Designing a minibinder for a Planktothrix pentapeptide repeat protein

The target is a pentapeptide repeat-containing protein from Planktothrix sp.: MLTLIRTNLVEAKLEGADLLGANLQKANLRGANLKGADLSSANLIEADLSGADLRDTKFHSTTLRKANLKGADLSWSDLYQAFLEEAQFNNANLLNANLNNAKLEGTNFCGAIMPDGQKGKC

The starting binder is: DITFDSDKGIRLDFDGATSLKEVKKDLKKAGVPDEDIKVLLKIVKFNKDRKITIYIDPDGEIKITLQ

Modelled complex:
């Protein structure tokens, strides 16, 4: 298992990266390009993904508890069974994302574009 | 480049002049498993316009800094 706890990957070019099961707890991924990456089963607890390009990213069963996703582009991402408790999606783009069976207790969608295109409730 | 600090782990410093072959060699020497090297090489390859520091602590945890 790749362990990158608290790593600094600000604006990193990670398109298509295979990060399956990686431990990215508290990693700084602000503005990173993760388009098409596989983050399935990864640990992103308290990670900063604000402003990241997460289009087409796989998050199947990924742990994103308390992660910062403000302003991120998650359009077409797969968050099936993801753990999103207390994650912050303020102003994020979730258009066509898959949120089926995700855990959403305390998740903040204020201003987000939701999977159906409606605005997230504040 | 490899810098050893027995109490604080291994520091590897790379830039655009460092070949990927040399990066792979240094990561192997530092004891990084092959499956992790594959991912780290991709990060280095696509971010060579920046200075890259990889720190491996005594517990085997890896921290990357793109400067």
């Amino acid at each position: 298992m790749l362990t990158l706890i608290r790593t600094n990957l600000v604006e990193a070019k990670l398109e298509g990266a295979d990060l399956l099961g990686a431990n990215l707890q508290k990693a700084n991924l602000r503005g990173a390009n993760l388009k098409g990456a596989d983050l399935s089963s990864a640990n992103l607890i308290e990670a900063d993904l604000s402003g990241a390009d997460l289009r087409d990213t796989k998050f199947h069963s990924t742990t994103l508890r308390k992660a910062n996703l403000k302003g991120a582009d998650l359009s077409w991402s797969d968050l099936y069974q993801a753990f999103l408790e207390e994650a912050q999606f303020n102003n994020a783009n979730l258009l066509n994302a898959n949120l089926n069976n995700a855990k959403l207790e305390g998740t903040n969608f204020c201003g987000a574009i939701m999977p159906d295109g409606q605005k997230g409730k504040c | 480049d490899i810098t050893f600090d027995s109490d604080k782990g291994i520091r590897l410093d790379f830039d655009g002049a460092t070949s990927l072959k040399e990066v792979k060699k240094d990561l192997k020497k530092a004891g990084v498993p092959d499956e992790d090297i594959k991912v780290l090489l991709k990060i280095v390859k696509f971010n060579k316009d920046r200075k890259i520091t990889i720190y491996i602590d005594p517990d085997g945890e890896i921290k990357i800094t793109l400067q």

All structures and outcomes here are computed predictions, not laboratory measurements.

Trial 1. With Asn47 to Asp in its second helix, does the binder become less sticky toward the target?

Prediction: Yes, much less sticky. Asn47 packs against target Lys13 and hydrogen-bonds to its backbone, whereas the variant has no reliable placement on the target. Aspartate is similar in size but lacks the amide NH2, so a hydrogen-bond donor may be needed here. The starting design remains the template, the best design so far.

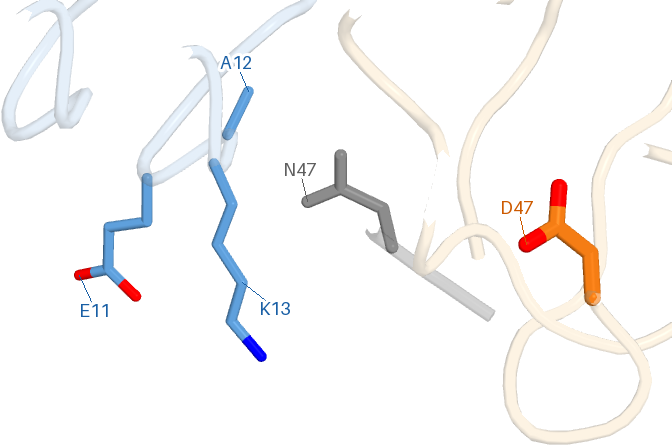
Asn47 to Asp, overlaid on the earlier pose, with the old side chain gray, the new one orange and target Glu11, Ala12 and Lys13 blue. Each close-up shows one of several predicted models, with close polar atoms joined by dashes; the text counts only contacts that most of the models share.

Trial 2. What would you expect Leu66 to Met, in the binder's fourth strand, to do to binding strength?

Prediction: Probably nothing. Leu66 pairs its backbone with target Asn8 and packs against target Leu9 and Ala12. Methionine retains only the Ala12 contact, so the contacts alone do not explain the tie. The template keeps leucine.

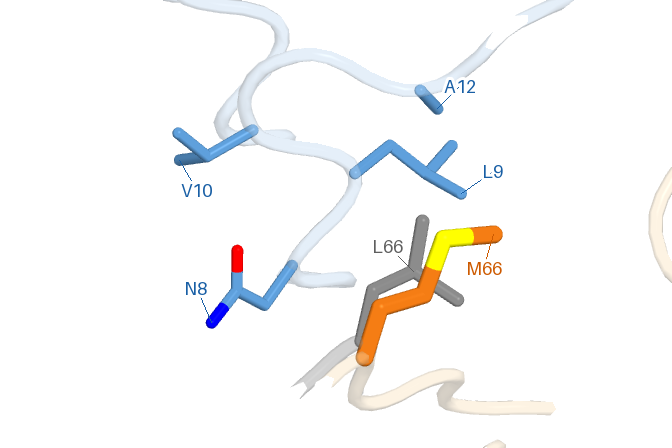
Leu66 to Met beside target Asn8, Leu9, Val10 and Ala12.

Trial 3. Is the Glu61 to Met variant expected to keep, gain or lose binding?

Prediction: It is likely to lose binding. Glu61, in the fourth strand, rests against target Thr3, while the variant's position is uncertain. A polar side chain may suit this spot better than a greasy one. Glutamate stays.

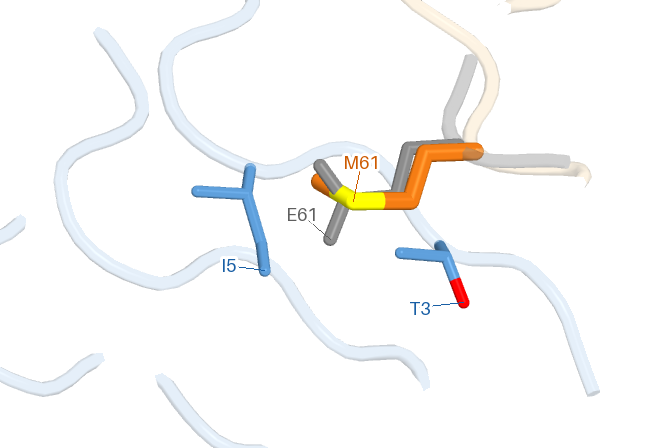
Glu61 to Met beside target Thr3 and Ile5.

Trial 4. Can Thr65 to Asp, in the same strand, be regarded as beneficial for engaging the target?

Prediction: Yes, highly beneficial. Threonine only grazes target Asn8, but aspartate hydrogen-bonds to it, and binder Glu61 gains packing against target Ile5. A carboxylate is a good acceptor for an asparagine's amide, and the new bond plausibly steadies the strand. This variant becomes the template.

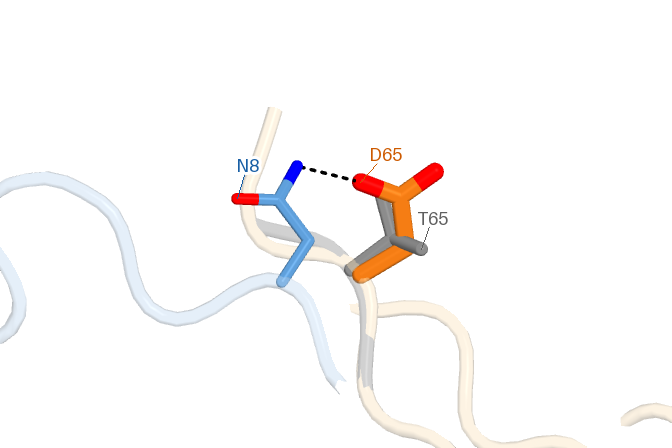
Thr65 to Asp beside target Asn8.

Trial 5. Is Asp49 to Glu, in a binder loop, together with Leu66 to Ile an upgrade over the template?

Prediction: No, it is a large downgrade. Glu49 preserves the salt bridge to target Lys13, and binder Asp65 picks up packing on target Asn8. Ile66 still pairs with Asn8 and touches target Leu9, but no longer reaches target Ala12. Isoleucine's branch near the backbone may fit poorly, though either substitution could be responsible. Neither is kept.

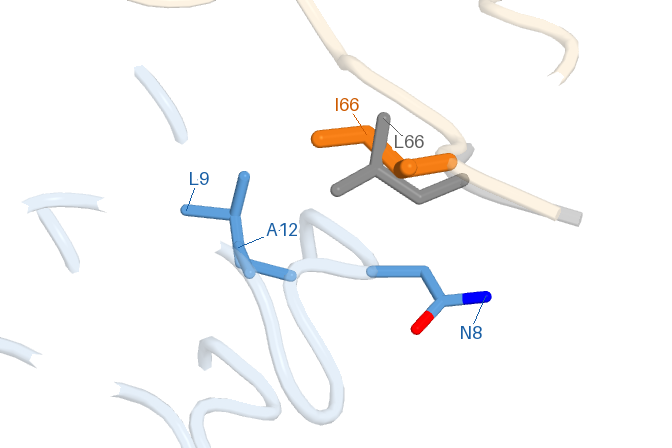
Leu66 to Ile beside target Asn8, Leu9 and Ala12.

Trial 6. With Asp1 to Ser in the first strand and Leu41 to Val in the second helix, does the binder become less sticky?

Prediction: No, it becomes stickier. Neither position has a lasting contact with the target before or after, and binder Glu61 loses its packing on target Ile5. The contacts do not account for the gain, and neither substitution can be credited alone. Both enter the template.

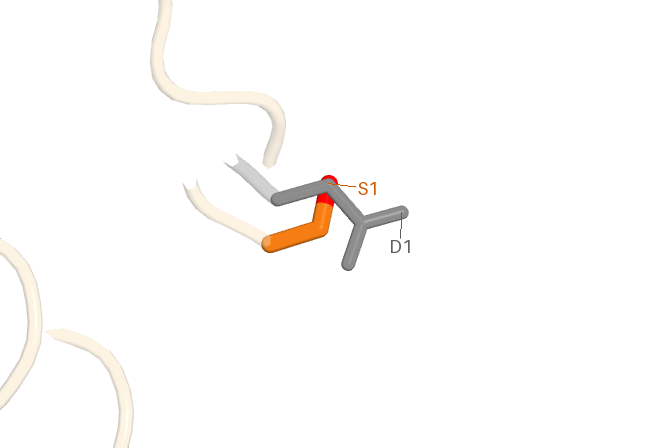
Asp1 to Ser, with no target residue near enough to draw.

Trial 7. What, if anything, would Arg50 to Asp do to binding strength?

Prediction: Probably weaken it greatly. From a binder loop, Arg50 hydrogen-bonds to the backbone of target Val10 and Glu11. The variant finds no dependable pose. Aspartate is short, cannot donate those bonds and brings negative charge near Glu11, any of which could matter. Arginine stays.

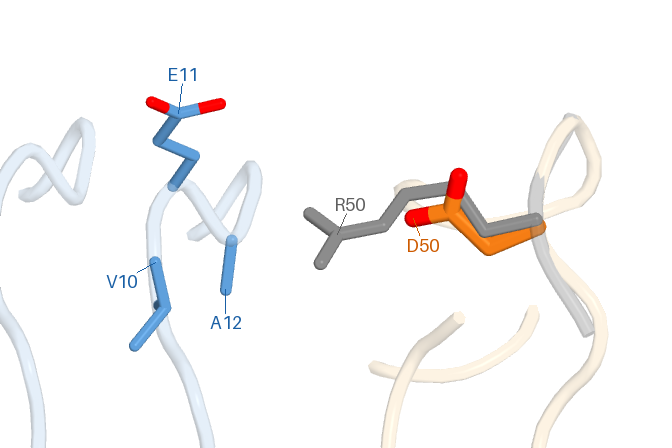
Arg50 to Asp, overlaid on the earlier pose, beside target Val10, Glu11 and Ala12.

Trial 8. On the current template, should Leu66 to Met keep, gain or lose binding?

Prediction: It is likely to keep it. This time methionine preserves leucine's backbone pairing with target Asn8, adds further hydrogen bonding to it, and packs on target Leu9 and Ala12. A long, flexible hydrophobic side chain seems an adequate stand-in, but the template retains leucine.

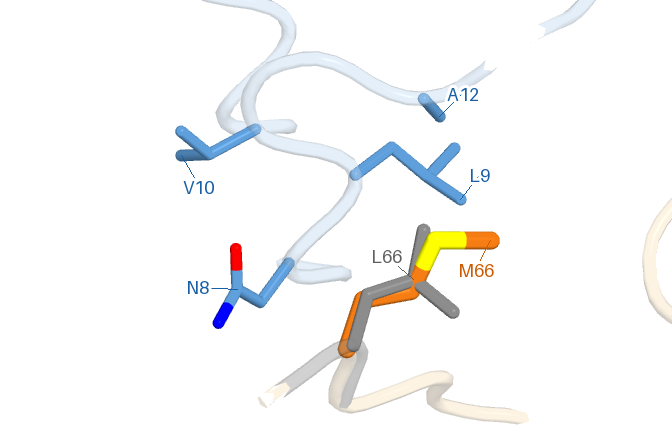
Leu66 to Met near target Asn8, Leu9, Val10 and Ala12.

Trial 9. Is Phe46 to Asp, in the second helix, beneficial for engaging the target?

Prediction: Yes, it is beneficial. Phenylalanine merely brushes target Lys13, and aspartate lightly touches both Lys13 and target Glu15. Binder Lys42 also gains a hydrogen bond to the Glu15 backbone. This charged patch may prefer a small polar neighbor to a little-used aromatic ring. Asp46 joins the template.

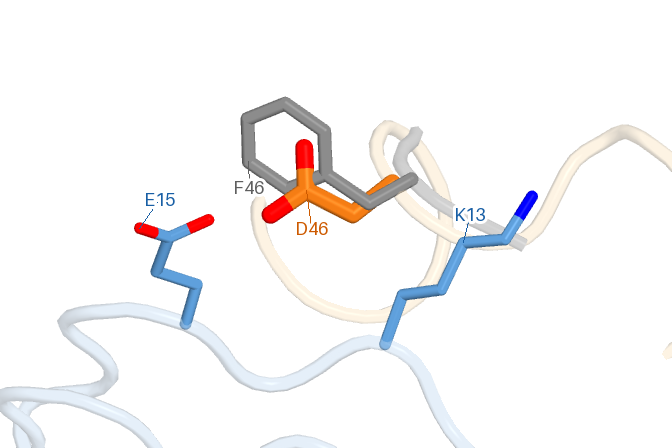
Phe46 to Asp beside target Lys13 and Glu15.

Trial 10. Is Asn47 to Trp an upgrade over the template?

Prediction: No, it is a steep downgrade. Asparagine's packing and backbone hydrogen bond at target Lys13 give way to a complex that cannot be modelled with confidence. Tryptophan has a donor, but on a bulky ring. Taken with the aspartate result, this suggests that the site needs both small size and a well-placed donor. Asn47 stays.

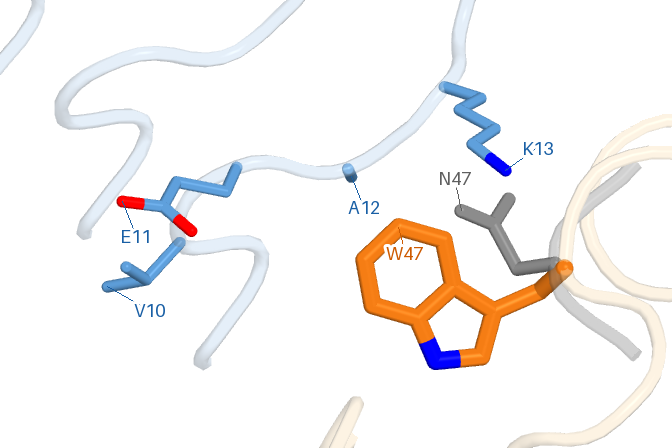
Asn47 to Trp, overlaid on the earlier pose, beside target Val10, Glu11, Ala12 and Lys13.

Trial 11. With Ile64 to Gln in the fourth strand, does the binder become less sticky?

Prediction: Yes, far less sticky. Ile64 packs against target Leu4 and Leu9 while its backbone hydrogen-bonds to target Thr7 and Asn8. With glutamine, no trustworthy pose emerges. A polar amide is probably a poor partner for the leucines, and losing that packing may also unsettle the strand pairing. The template is unchanged.

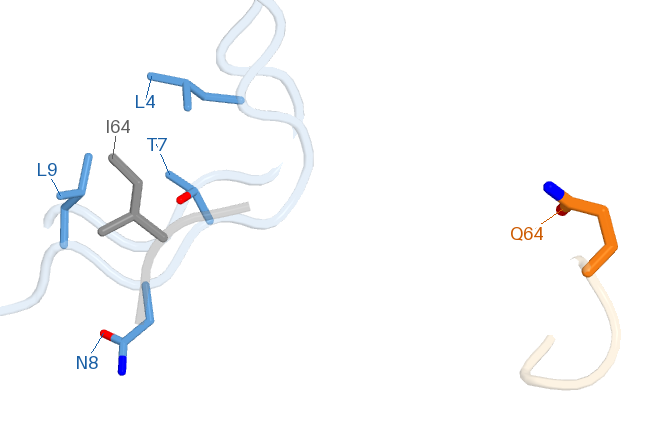
Ile64 to Gln, overlaid on the earlier pose, beside target Leu4, Thr7, Asn8 and Leu9.

Trial 12. What would you expect Lys63 to Gln, one position earlier in the strand, to do to binding?

Prediction: Probably nothing. Lysine lies against target Arg6, whereas glutamine hydrogen-bonds to the backbone of target Ile5. One modest contact seems to replace another. Lysine is retained.

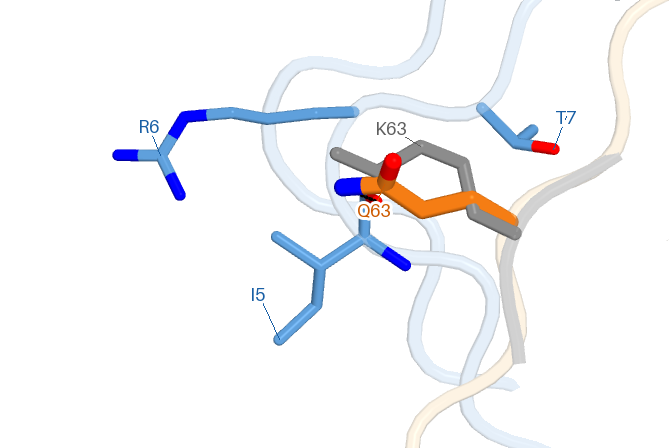
Lys63 to Gln beside target Ile5, Arg6 and Thr7.

Trial 13. Is the Asp65 to Trp variant expected to keep, gain or lose binding?

Prediction: It is likely to lose binding. Tryptophan leans on target Asn8 without aspartate's hydrogen bond, and binder Lys63 leaves target Arg6. As with threonine, mere contact with Asn8 appears to be worth less than a polar bond. Asp65 stays.

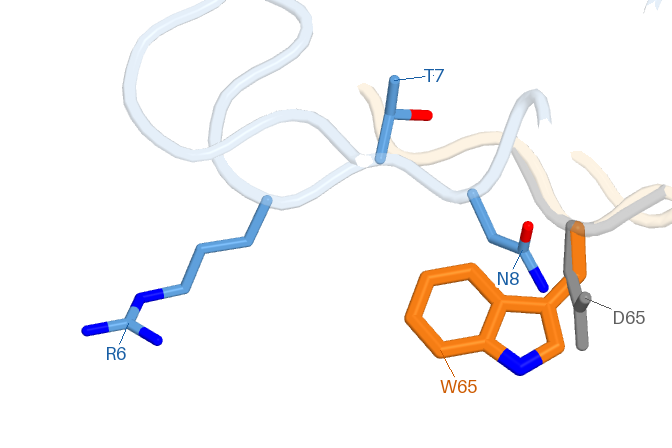
Asp65 to Trp beside target Arg6, Thr7 and Asn8.

Trial 14. Can Asp36 to His, in the second helix, be regarded as beneficial?

Prediction: No, it is inconsequential. Histidine keeps aspartate's contact with target Leu2 and adds packing and a backbone hydrogen bond at target Met1. However, binder Val39 loses target Leu2 and binder Lys63 loses target Arg6, so gains and losses may cancel. The substitution is not adopted.

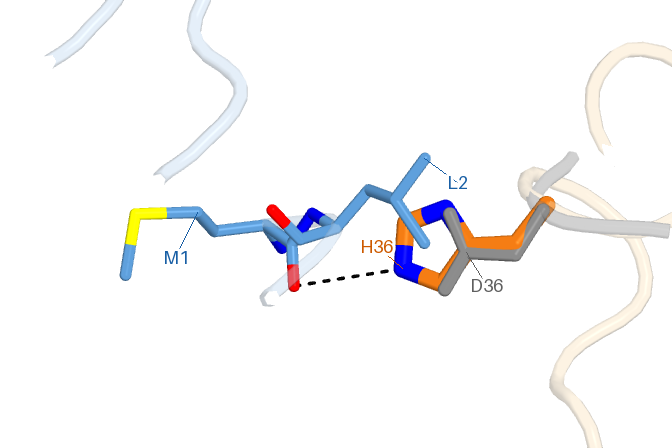
Asp36 to His beside target Met1 and Leu2.

Trial 15. Is Thr3 to Pro, in the binder's first strand, an upgrade?

Prediction: No, it is a sideways move. Neither residue holds a contact with the target. Binder Lys63 again parts from target Arg6, which suggests that this contact matters little. The template keeps threonine.

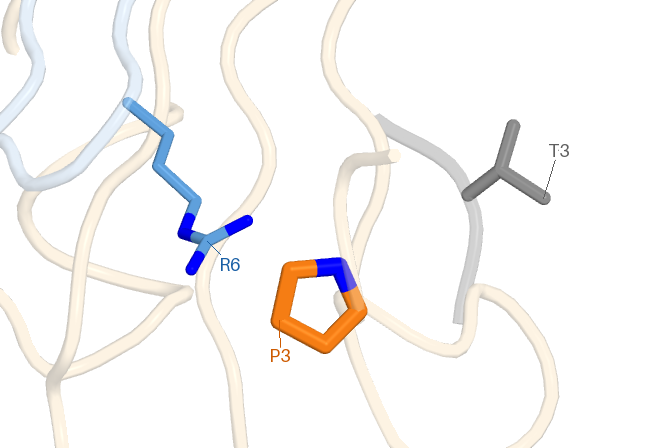
Thr3 to Pro near target Arg6, with the old binder overlaid on the new pose.

Trial 16. With Tyr55 to Leu in the third strand, does the binder become less sticky?

Prediction: No, it is about equally sticky. Both side chains stay clear of the target, and the only contact lost is that of binder Lys63 with target Arg6. Tyrosine remains.

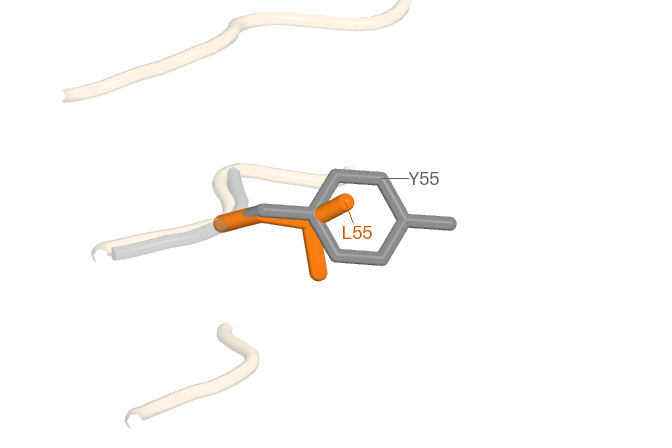
Tyr55 to Leu, with no target residue close enough to show.

Trial 17. What would Asp65 to Tyr together with Leu66 to Ala do to binding strength?

Prediction: Probably weaken it sharply. Tyr65 packs on target Asn8 instead of hydrogen-bonding to it. Ala66 hardly reaches Asn8, giving up leucine's hydrogen bonds there and its packing on target Leu9 and Ala12. Binder Glu61 and Lys63 also lose target Thr3 and Arg6, respectively. The whole strand seems to loosen, though the cost cannot be divided between the substitutions. Neither is kept.

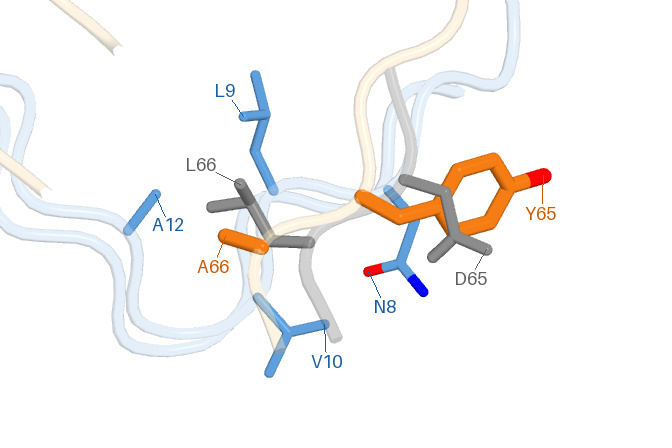
Asp65 to Tyr and Leu66 to Ala beside target Asn8, Leu9, Val10 and Ala12.

Trial 18. Should Glu61 to Ser keep, gain or lose binding?

Prediction: It is likely to keep it. Glutamate touches target Thr3 and Ile5, and serine only Thr3. Given the earlier methionine result, polarity may count for more here than length or charge. The template keeps glutamate.

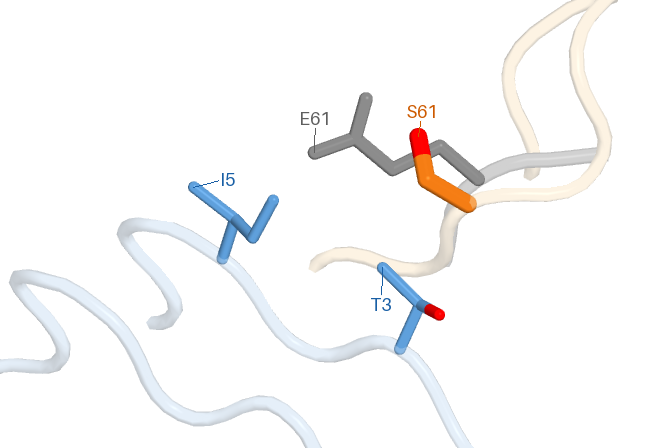
Glu61 to Ser beside target Thr3 and Ile5.

The best design is the template from trial 9, carrying Asp1 to Ser, Leu41 to Val, Phe46 to Asp and Thr65 to Asp. Its interface is modelled with confidence, and it is predicted to bind far better than the starting design.

Its sequence is: SITFDSDKGIRLDFDGATSLKEVKKDLKKAGVPDEDIKVLVKIVKDNKDRKITIYIDPDGEIKIDLQ

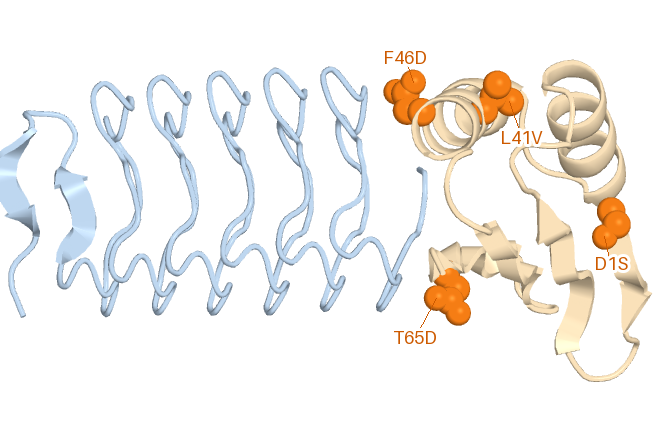
The final complex, with the target pale blue, the binder pale orange and side chains that differ from the start as orange spheres.

The predictions favor a binder that lays a strand along the target's N-terminal loops, with the backbones of binder Ile62, Ile64 and Leu66 pairing with target Thr3 and Asn8. Hydrophobic side chains belong against target Leu4, Leu9 and Ala12: isoleucine at binder position 64, and leucine or methionine at 66. Between them, position 65 does best with aspartate bonding to target Asn8, while 61 appears to prefer a polar residue.

Around target Val10 to Glu15, the predictions favor polar partners: binder Asn47 and Arg50 as donors to the target backbone, and aspartate over phenylalanine at 46. The salt bridge from binder Asp49 to target Lys13 persists, though its value is not tested alone. Binder positions 3, 36, 55 and 63 tolerate the substitutions tried. The changes to avoid are aspartate at 47 or 50, tryptophan at 47 or 65, methionine at 61 and glutamine at 64, while isoleucine or alanine at 66 remains suspect.